# A nanobody interface with Schistocerca fatty acid-binding protein 2-like

A loop tryptophan was the most distinctive residue of the site on the target, fatty acid-binding protein 2-like from Schistocerca. It was accompanied by hydrophobic helix residues and several charged side chains.

Target sequence: MVKQFSGKKYELDVASQENMDAFLEAAGIAEADRRKEILGHNMTIGVTVNGDEYTFSLEAAGRKFDTKCKLDEEFDETLWDTTTRSKYSVKGGDTVVHWSRYPDGKVITSETKYSADKALQTITLGDVVAKKTFKAK

Starting nanobody (VHH) sequence: QVQLVESGGGLVQPGGSLRLSCAASGFTFSDYGMIWVRQAPGKGPEWIAYIDDKGVIYRDDSTKGRFTISRDNAKNTLYLQMTSLKPEDTALYYCARFVYAFFGGPYRGPGTQVTVSS

Computed backbone of the complex, before any changes:
Amino acid sequence: MVKQFSGKKYELDVASQENMDAFLEAAGIAEADRRKEILGHNMTIGVTVNGDEYTFSLEAAGRKFDTKCKLDEEFDETLWDTTTRSKYSVKGGDTVVHWSRYPDGKVITSETKYSADKALQTITLGDVVAKKTFKAK
Amino acid sequence: QVQLVESGGGLVQPGGSLRLSCAASGFTFSDYGMIWVRQAPGKGPEWIAYIDDKGVIYRDDSTKGRFTISRDNAKNTLYLQMTSLKPEDTALYYCARFVYAFFGGPYRGPGTQVTVSS
């Protein structure tokens, strides 16, 4: 279950990224130098569970984000410059599904499958699908 | 280099109006959606309005018609017309180039302060 990985940190294996350049371009980052910079940065994710409250953490490019929510409930999630209508859920006991709807109605979905040694993430925007692997720290 | 610079903020009485501007440079302005965001002291950022590259407008329901986003692609400028201002509208207002996901957060301006007070 995802709860058994509470408090563990997983660090991006930069070389594992598949189709992330195309994803970043589709996401609105048209400048190739900026996409290359983002793709080369370290990234750390994790989940912390306290009762029915989940905290999904992201640390990237010197920034830290903590999102506190309950599973299976829509909420307003504020990213840096945008608030999305978001929901986190768990699938198959080990996979965190993150659904986010942007102001224009477009949706980004991710699925992150956790294990003791790694987290496998698939991210989707429209017909663009990217993948990356995080290794346990 | 992407640059966004906001202006038009200031001190205004309750019920008043302001027009904020956001001057864009370093990218093809007409190719991107643009967003206005505000942040009050001690609170997280709150998006206000979004206008896409085709001019379609999306607004947060909480401002219900008091705030109107627009763009002038010939002048590379984004606007926010604010009316019927209330003390709770007091915040730092900034524009940003819209991106999906948080990767693109650094494409924002420094903001312009709006203070609504007697």
């Amino acid at each position: 279950m995802v709860k058994q990985f509470s408090g563990k940190k997983y660090e991006l294996d930069v070389a594992s990224q598949e189709n992330m350049d195309a994803f970043l371009e589709a996401a609105g980052i048209a400048e190739a130098d900026r996409r290359k910079e983002i793709l080369g940065h370290n990234m750390t994710i994790g989940v912390t569970v306290n009762g029915d409250e989940y905290t999904f953490s992201l640390e990237a490019a010197g920034r830290k984000f903590d999102t506190k929510c309950k599973l299976d409930e829509e909420f307003d999630e504020t990213l840096w410059d945008t608030t999305t209508r978001s929901k986190y859920s768990v699938k198959g006991g080990d996979t965190v599904v993150h659904w986010s709807r942007y102001p224009d109605g477009k949706v980004i979905t991710s699925e992150t499958k956790y294990s003791a040694d790694k987290a496998l993430q698939t991210i989707t925007l429209g017909d663009v699908v990217a993948k990356k692997t995080f290794k346990a720290k | 280099q992407v640059q966004l610079v906001e202006s038009g903020g200031g001190l205004v009485q309750p019920g008043g109006s302001l027009r904020l501007s956001c001057a864009a440079s370093g990218f093809t302005f007409s190719d991107y959606g643009m967003i206005w965001v505000r942040q009050a002291p001690g609170k997280g950022p709150e998006w206000i309005a979004y206008i896409d590259d085709k001019g379609v407008i999306y607004r947060d329901d909480s401002t219900k018609g008091r705030f109107t986003i627009s763009r002038d692609n010939a002048k590379n400028t984004l606007y926010l017309q604010m009316t019927s201002l209330k003390p709770e509208d007091t915040a730092l207002y900034y524009c940003a180039r819209f991106v999906y996901a948080f990767f693109g957060g650094p494409y924002r301006g420094p903001g312009t302060q709006v203070t609504v007070s007697s």

All structures and outcomes were computed, and none was measured in an experiment. Residues were numbered sequentially along each chain, not by an antibody scheme. Every mutation was in the binder, and each mutant was built on and compared with the best design so far.

## CDR3 and CDR2

In silico, the affinity of the CDR3 mutant p.Pro106Glu improved over the starting design. The proline had only grazed target Arg34 and Trp80, whereas glutamate formed a salt bridge with Arg34. Charge pairing with this helix residue probably explained the gain, and the mutation was kept.

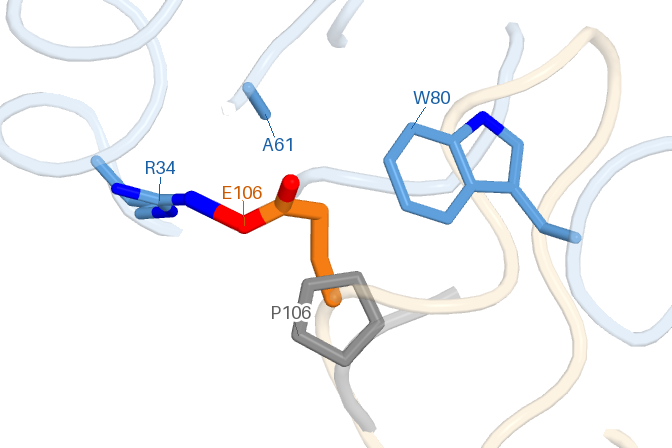
The p.Pro106Glu site, with the old side chain in gray, the new one in orange, and target Arg34, Ala61 and Trp80 in blue. Dashes in these pictures mark polar contacts in a single prediction; the description keeps to bonds found in a majority of the models.

The CDR3 combination of p.Phe98His, p.Ala101Gly and p.Gly105Pro seemed to leave predicted complex formation about the same. Histidine lost most of the phenylalanine's packing on target Thr82, Tyr102 and Pro103. Binder Gly101 kept a backbone hydrogen bond to target Tyr102 but lost target Phe23, while the new proline rested against target Trp80. Gains and losses may have cancelled, and the set was not kept.

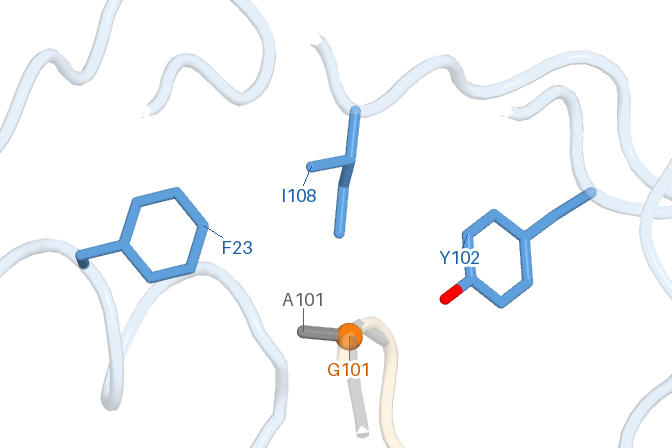
The p.Ala101Gly site with target Phe23, Tyr102 and Ile108.

In this binder, p.Tyr50Val in CDR2 with p.Gly104Ala and p.Gly105Pro in CDR3 was predicted to boost binding. Valine retained contact with target Pro103 but not Asp104. Where the glycines had scarcely reached the target, alanine now met target Ile38, and proline lay against target Ala61 and Trp80 with a backbone hydrogen bond to Arg34. Replacing flexible glycines may also have steadied the loop, although no single mutation could be credited. All three were carried forward.

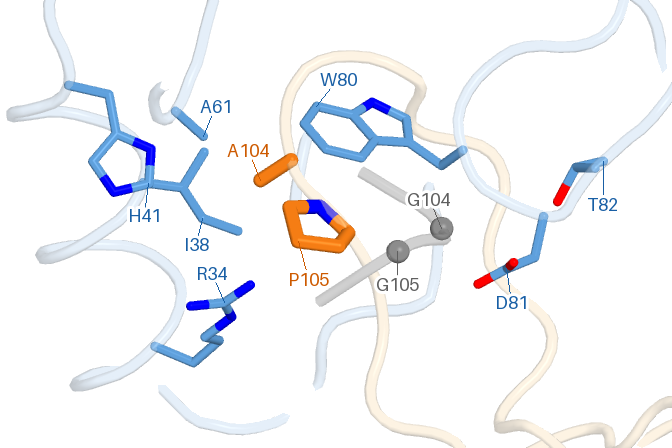
The p.Gly105Pro and p.Gly104Ala sites with target Arg34, Ile38, Ala61 and Trp80.

## CDR3 between the target helices and the tryptophan loop

The computed affinity of the p.Pro105Phe mutant declined sharply. Phenylalanine preserved the proline's contacts and added target Ile38, His41 and Ala60. However, binder Phe102 lost its backbone hydrogen bond to target Trp80, and binder Phe103 lost target Phe23, suggesting that the loop had shifted. Proline was retained.

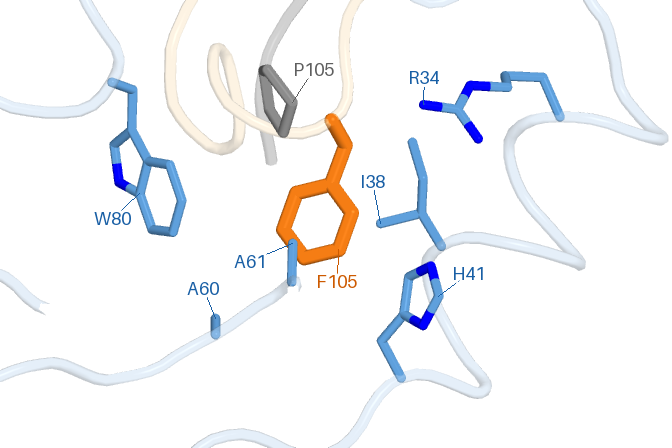
The p.Pro105Phe site with target Ile38, His41, Ala60, Ala61 and Trp80.

Relative to the best design so far, p.Pro105Trp seemed to strongly disfavor modelled complex formation. The indole likewise kept the proline's partners and reached target Ile38 and His41, while binder Tyr32 stopped packing against target Glu31. Extra surface apparently could not replace the proline ring's restraint on the backbone, and the mutation was dropped.

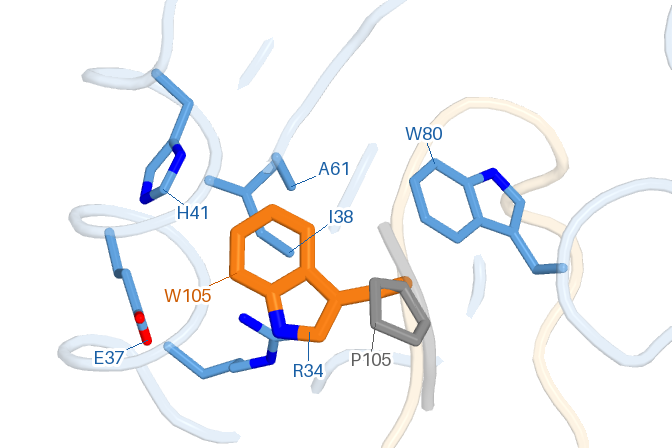
The p.Pro105Trp site with target Arg34, Ile38, His41 and Trp80.

The CDR3 mutation p.Phe103Met did not appreciably alter predicted binding. Both side chains contacted target Met20, Leu24 and Met43, with methionine exchanging target Phe23 and Ile123 for Ile38. This hydrophobic patch appeared to accept either an aromatic ring or a flexible nonpolar chain. Phenylalanine stayed.

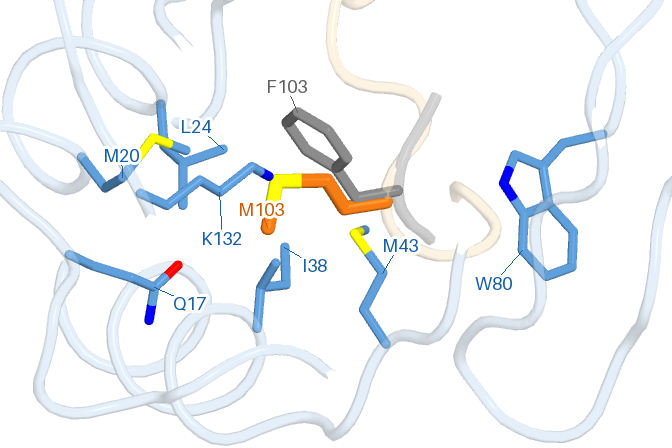
The p.Phe103Met site with target Met20, Leu24, Ile38 and Met43.

In silico, the affinity of the p.Pro105Val mutant fell far below that of the best design so far. Valine only brushed target Arg34 and Ala61, losing the hydrogen bond and the packing against target Trp80. Because valine is nonpolar and close to proline in size, this pointed to a need for the ring's geometry. The mutation was discarded.

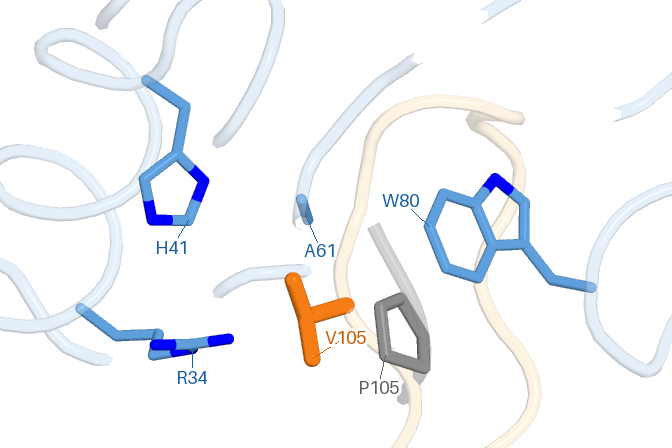
The p.Pro105Val site with target Arg34, His41, Ala61 and Trp80.

Together, p.Phe102Gly, p.Ala104Gly and p.Pro105Gly were predicted to strongly disfavor complex formation. Binder Gly102 kept the backbone hydrogen bond to target Trp80 but lost the packing against Leu79, and the other two glycines made no lasting contact. Binder Phe103 also lost target Met20 and Phe23. The set probably loosened the loop as well as removing nonpolar surface, and it was not kept.

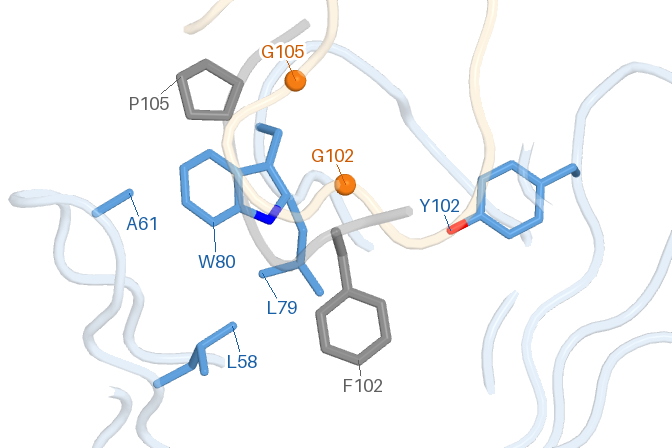
The p.Phe102Gly and p.Pro105Gly sites with target Leu58, Ala61, Leu79 and Trp80.

## CDR1, CDR2 and the flanks of CDR3

In this binder, p.Tyr32His in CDR1, p.Val50Ala in CDR2 and p.Tyr107Asn in CDR3 together greatly reduced predicted binding. Previously, binder Tyr32 had packed against and hydrogen-bonded to target Ala30 and Glu31, Val50 had met target Pro103, and Tyr107 had met target Arg34. The mutant could not be placed reliably on the target, so no new contacts could explain the loss. It was set aside.

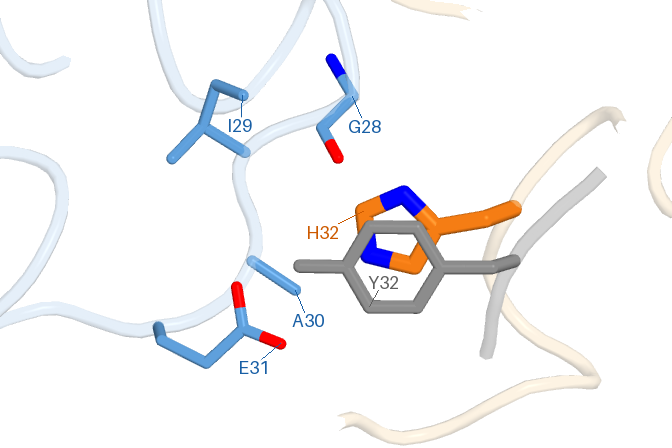
The p.Tyr32His site with target Gly28, Ile29, Ala30 and Glu31.

For the mutant combining p.Phe98Ile, p.Ala104Val and p.Pro105Leu, computed affinity declined steeply. Isoleucine gave up the aromatic packing along target Tyr102, Pro103 and Asp104, valine lost target Ile38, and leucine merely skimmed target Arg63 and Asp81. Binder Tyr32 also lost its hydrogen bonds. New contacts, including a restored salt bridge from binder Glu106 to target Arg34, did not compensate. Shape seemed to matter beyond hydrophobicity alone, and none of these mutations was kept.

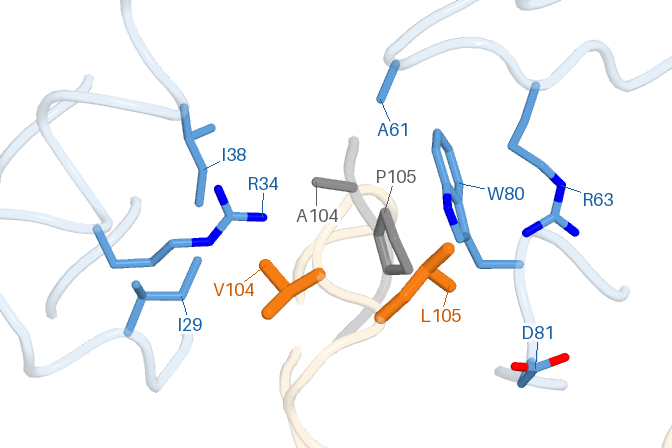
The p.Ala104Val and p.Pro105Leu sites with target Arg34, Ile38, Arg63, Trp80 and Asp81.

Relative to the best design so far, p.Tyr107Val seemed to disfavor modelled complex formation. Tyrosine had lain against target Arg34, whereas valine found no stable partner. An aromatic face suits an arginine side chain, and valine was probably too short to substitute. Tyrosine was retained.

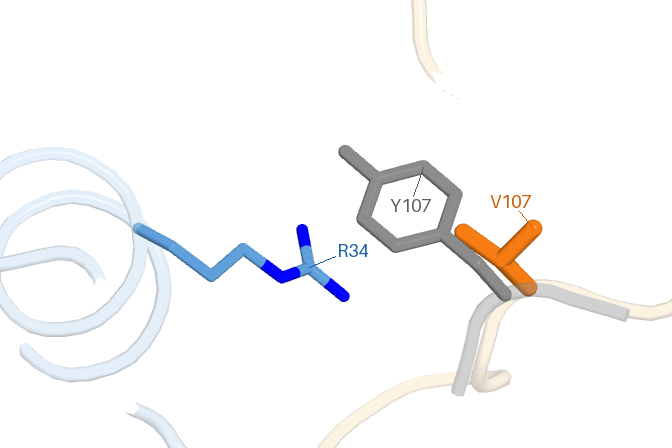
The p.Tyr107Val site with target Arg34.

## The middle of CDR3 and its surroundings

On its own, p.Pro105Gly reduced predicted binding. The backbone hydrogen bond to target Arg34 survived, but packing against target Ala61 and Trp80 disappeared, and binder Phe103 lost target Met20. This reversion isolated a contribution from the proline, which had entered with two other mutations, and it was not adopted.

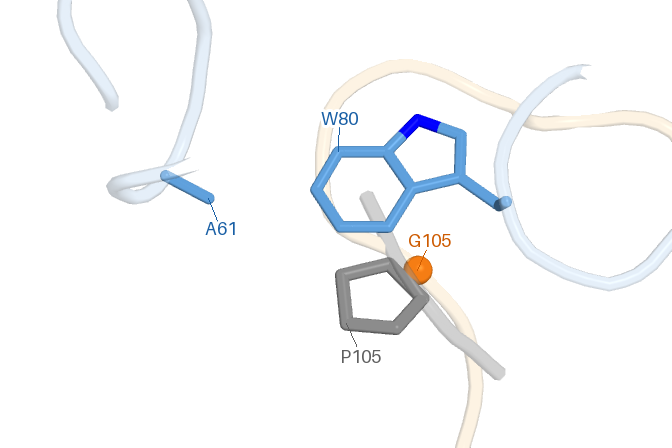
The p.Pro105Gly site with target Ala61 and Trp80.

In silico, the affinity of the p.Ala101Val mutant improved over the best design so far. Alanine had made only glancing contact with target Ala27 and Ile29, whereas valine packed against target Leu24 and Ile29. Its two extra methyl groups probably filled space beside these aliphatic residues. The mutation was carried forward.

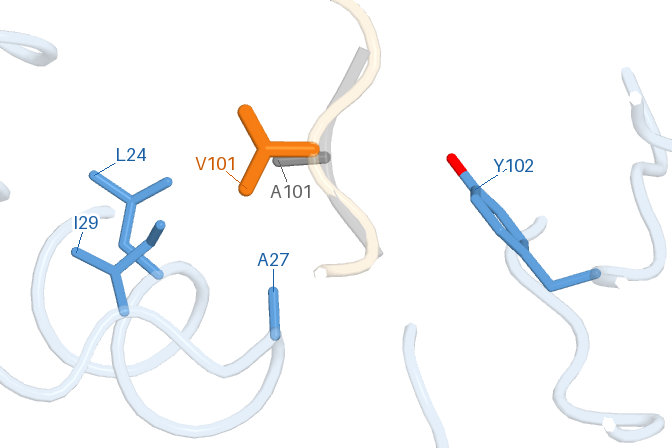
The p.Ala101Val site with target Leu24, Ala27, Ile29 and Tyr102.

With binder Val101 in place, p.Pro105Gly seemed to strongly disfavor predicted complex formation. Glycine again kept the hydrogen bond to target Arg34 while losing Ala61 and Trp80, and a new contact between binder Phe102 and target Ile123 did not offset this. The contacts did not explain why the penalty was larger than before. Proline stayed.

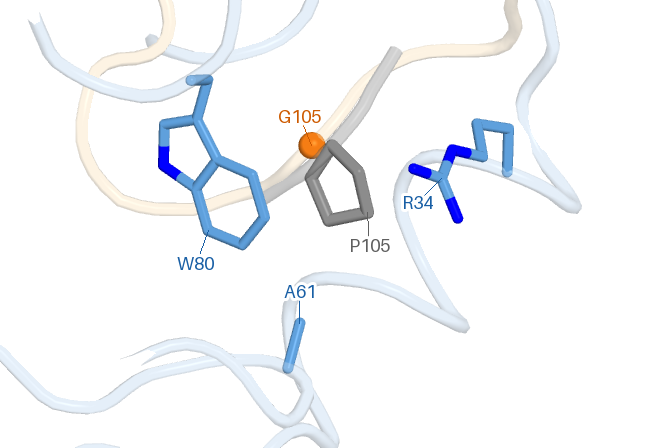
The p.Pro105Gly site with target Arg34, Ala61 and Trp80.

In this binder, the combination of p.Tyr32Ser, p.Phe102Tyr and p.Pro105Gly was predicted to reduce binding greatly. Serine lost the contacts with target Ala30 and Glu31, and glycine hardly reached target Trp80. The new tyrosine packed against target Leu58, Leu79 and Trp80 but lacked the backbone hydrogen bond to Trp80, while binder Val101 exchanged target Leu24 and Ile29 for Phe23. Since p.Pro105Gly alone had been very costly, the effects of the other two mutations remained unresolved. The set was discarded.

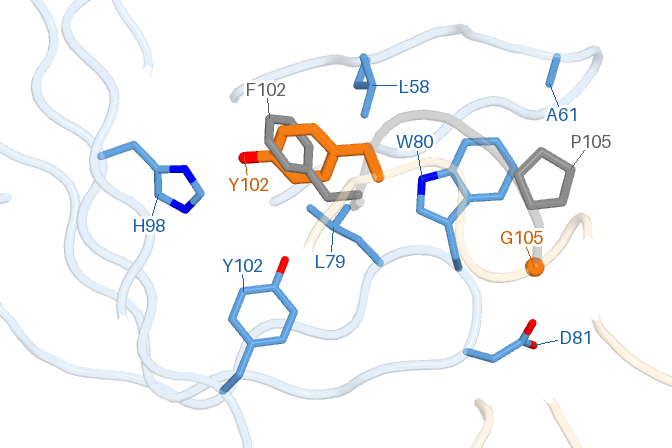
The p.Phe102Tyr and p.Pro105Gly sites with target Leu58, Ala61, Leu79 and Trp80.

## The whole interface

The best design overall carried p.Tyr50Val, p.Ala101Val, p.Gly104Ala, p.Gly105Pro and p.Pro106Glu. Its predicted binding was far better than that of the starting design, and its interface was modelled with confidence.

Final sequence: QVQLVESGGGLVQPGGSLRLSCAASGFTFSDYGMIWVRQAPGKGPEWIAVIDDKGVIYRDDSTKGRFTISRDNAKNTLYLQMTSLKPEDTALYYCARFVYVFFAPEYRGPGTQVTVSS

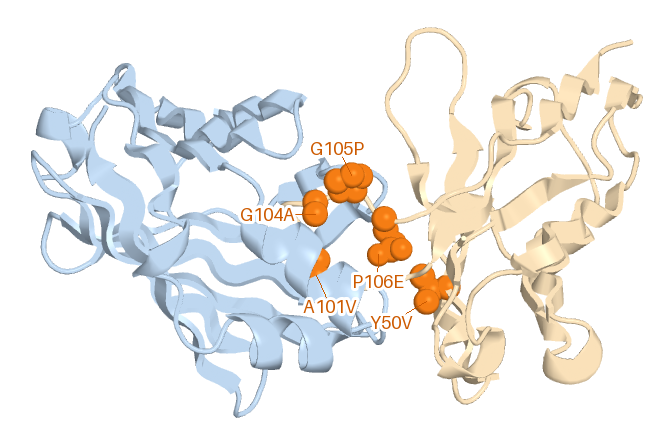
The whole final complex, with the target in pale blue, the binder in pale orange and the side chains that differ from the start as orange spheres.

The predictions favored a closely fitted, largely nonpolar CDR3. The clearest preference was for proline at binder position 105, against target Ala61 and Trp80 and hydrogen-bonded through its backbone to Arg34. Binder position 101 favored valine over alanine beside target Leu24 and Ile29, and position 103 accepted phenylalanine or methionine. Binder Phe98 and Val50 met target Pro103, Phe102 met target Leu79, and Ala104 met target Ile38, although these four were changed only in combinations.

Around this core, the predictions favored an aromatic residue at binder position 107 and glutamate over proline at 106, though neither contact with target Arg34 persisted in the final model. Polar contacts came from binder Tyr32 and Arg97 with target Glu31, binder Tyr100 with target Ala27 and Asp104, and framework Tyr94 of the binder with target Asp81; none was tested individually. The changes to avoid, as predicted, were glycine, valine or a large aromatic at binder position 105, shortening Tyr107 to valine, and combinations that replaced several CDR3 packing residues with glycine.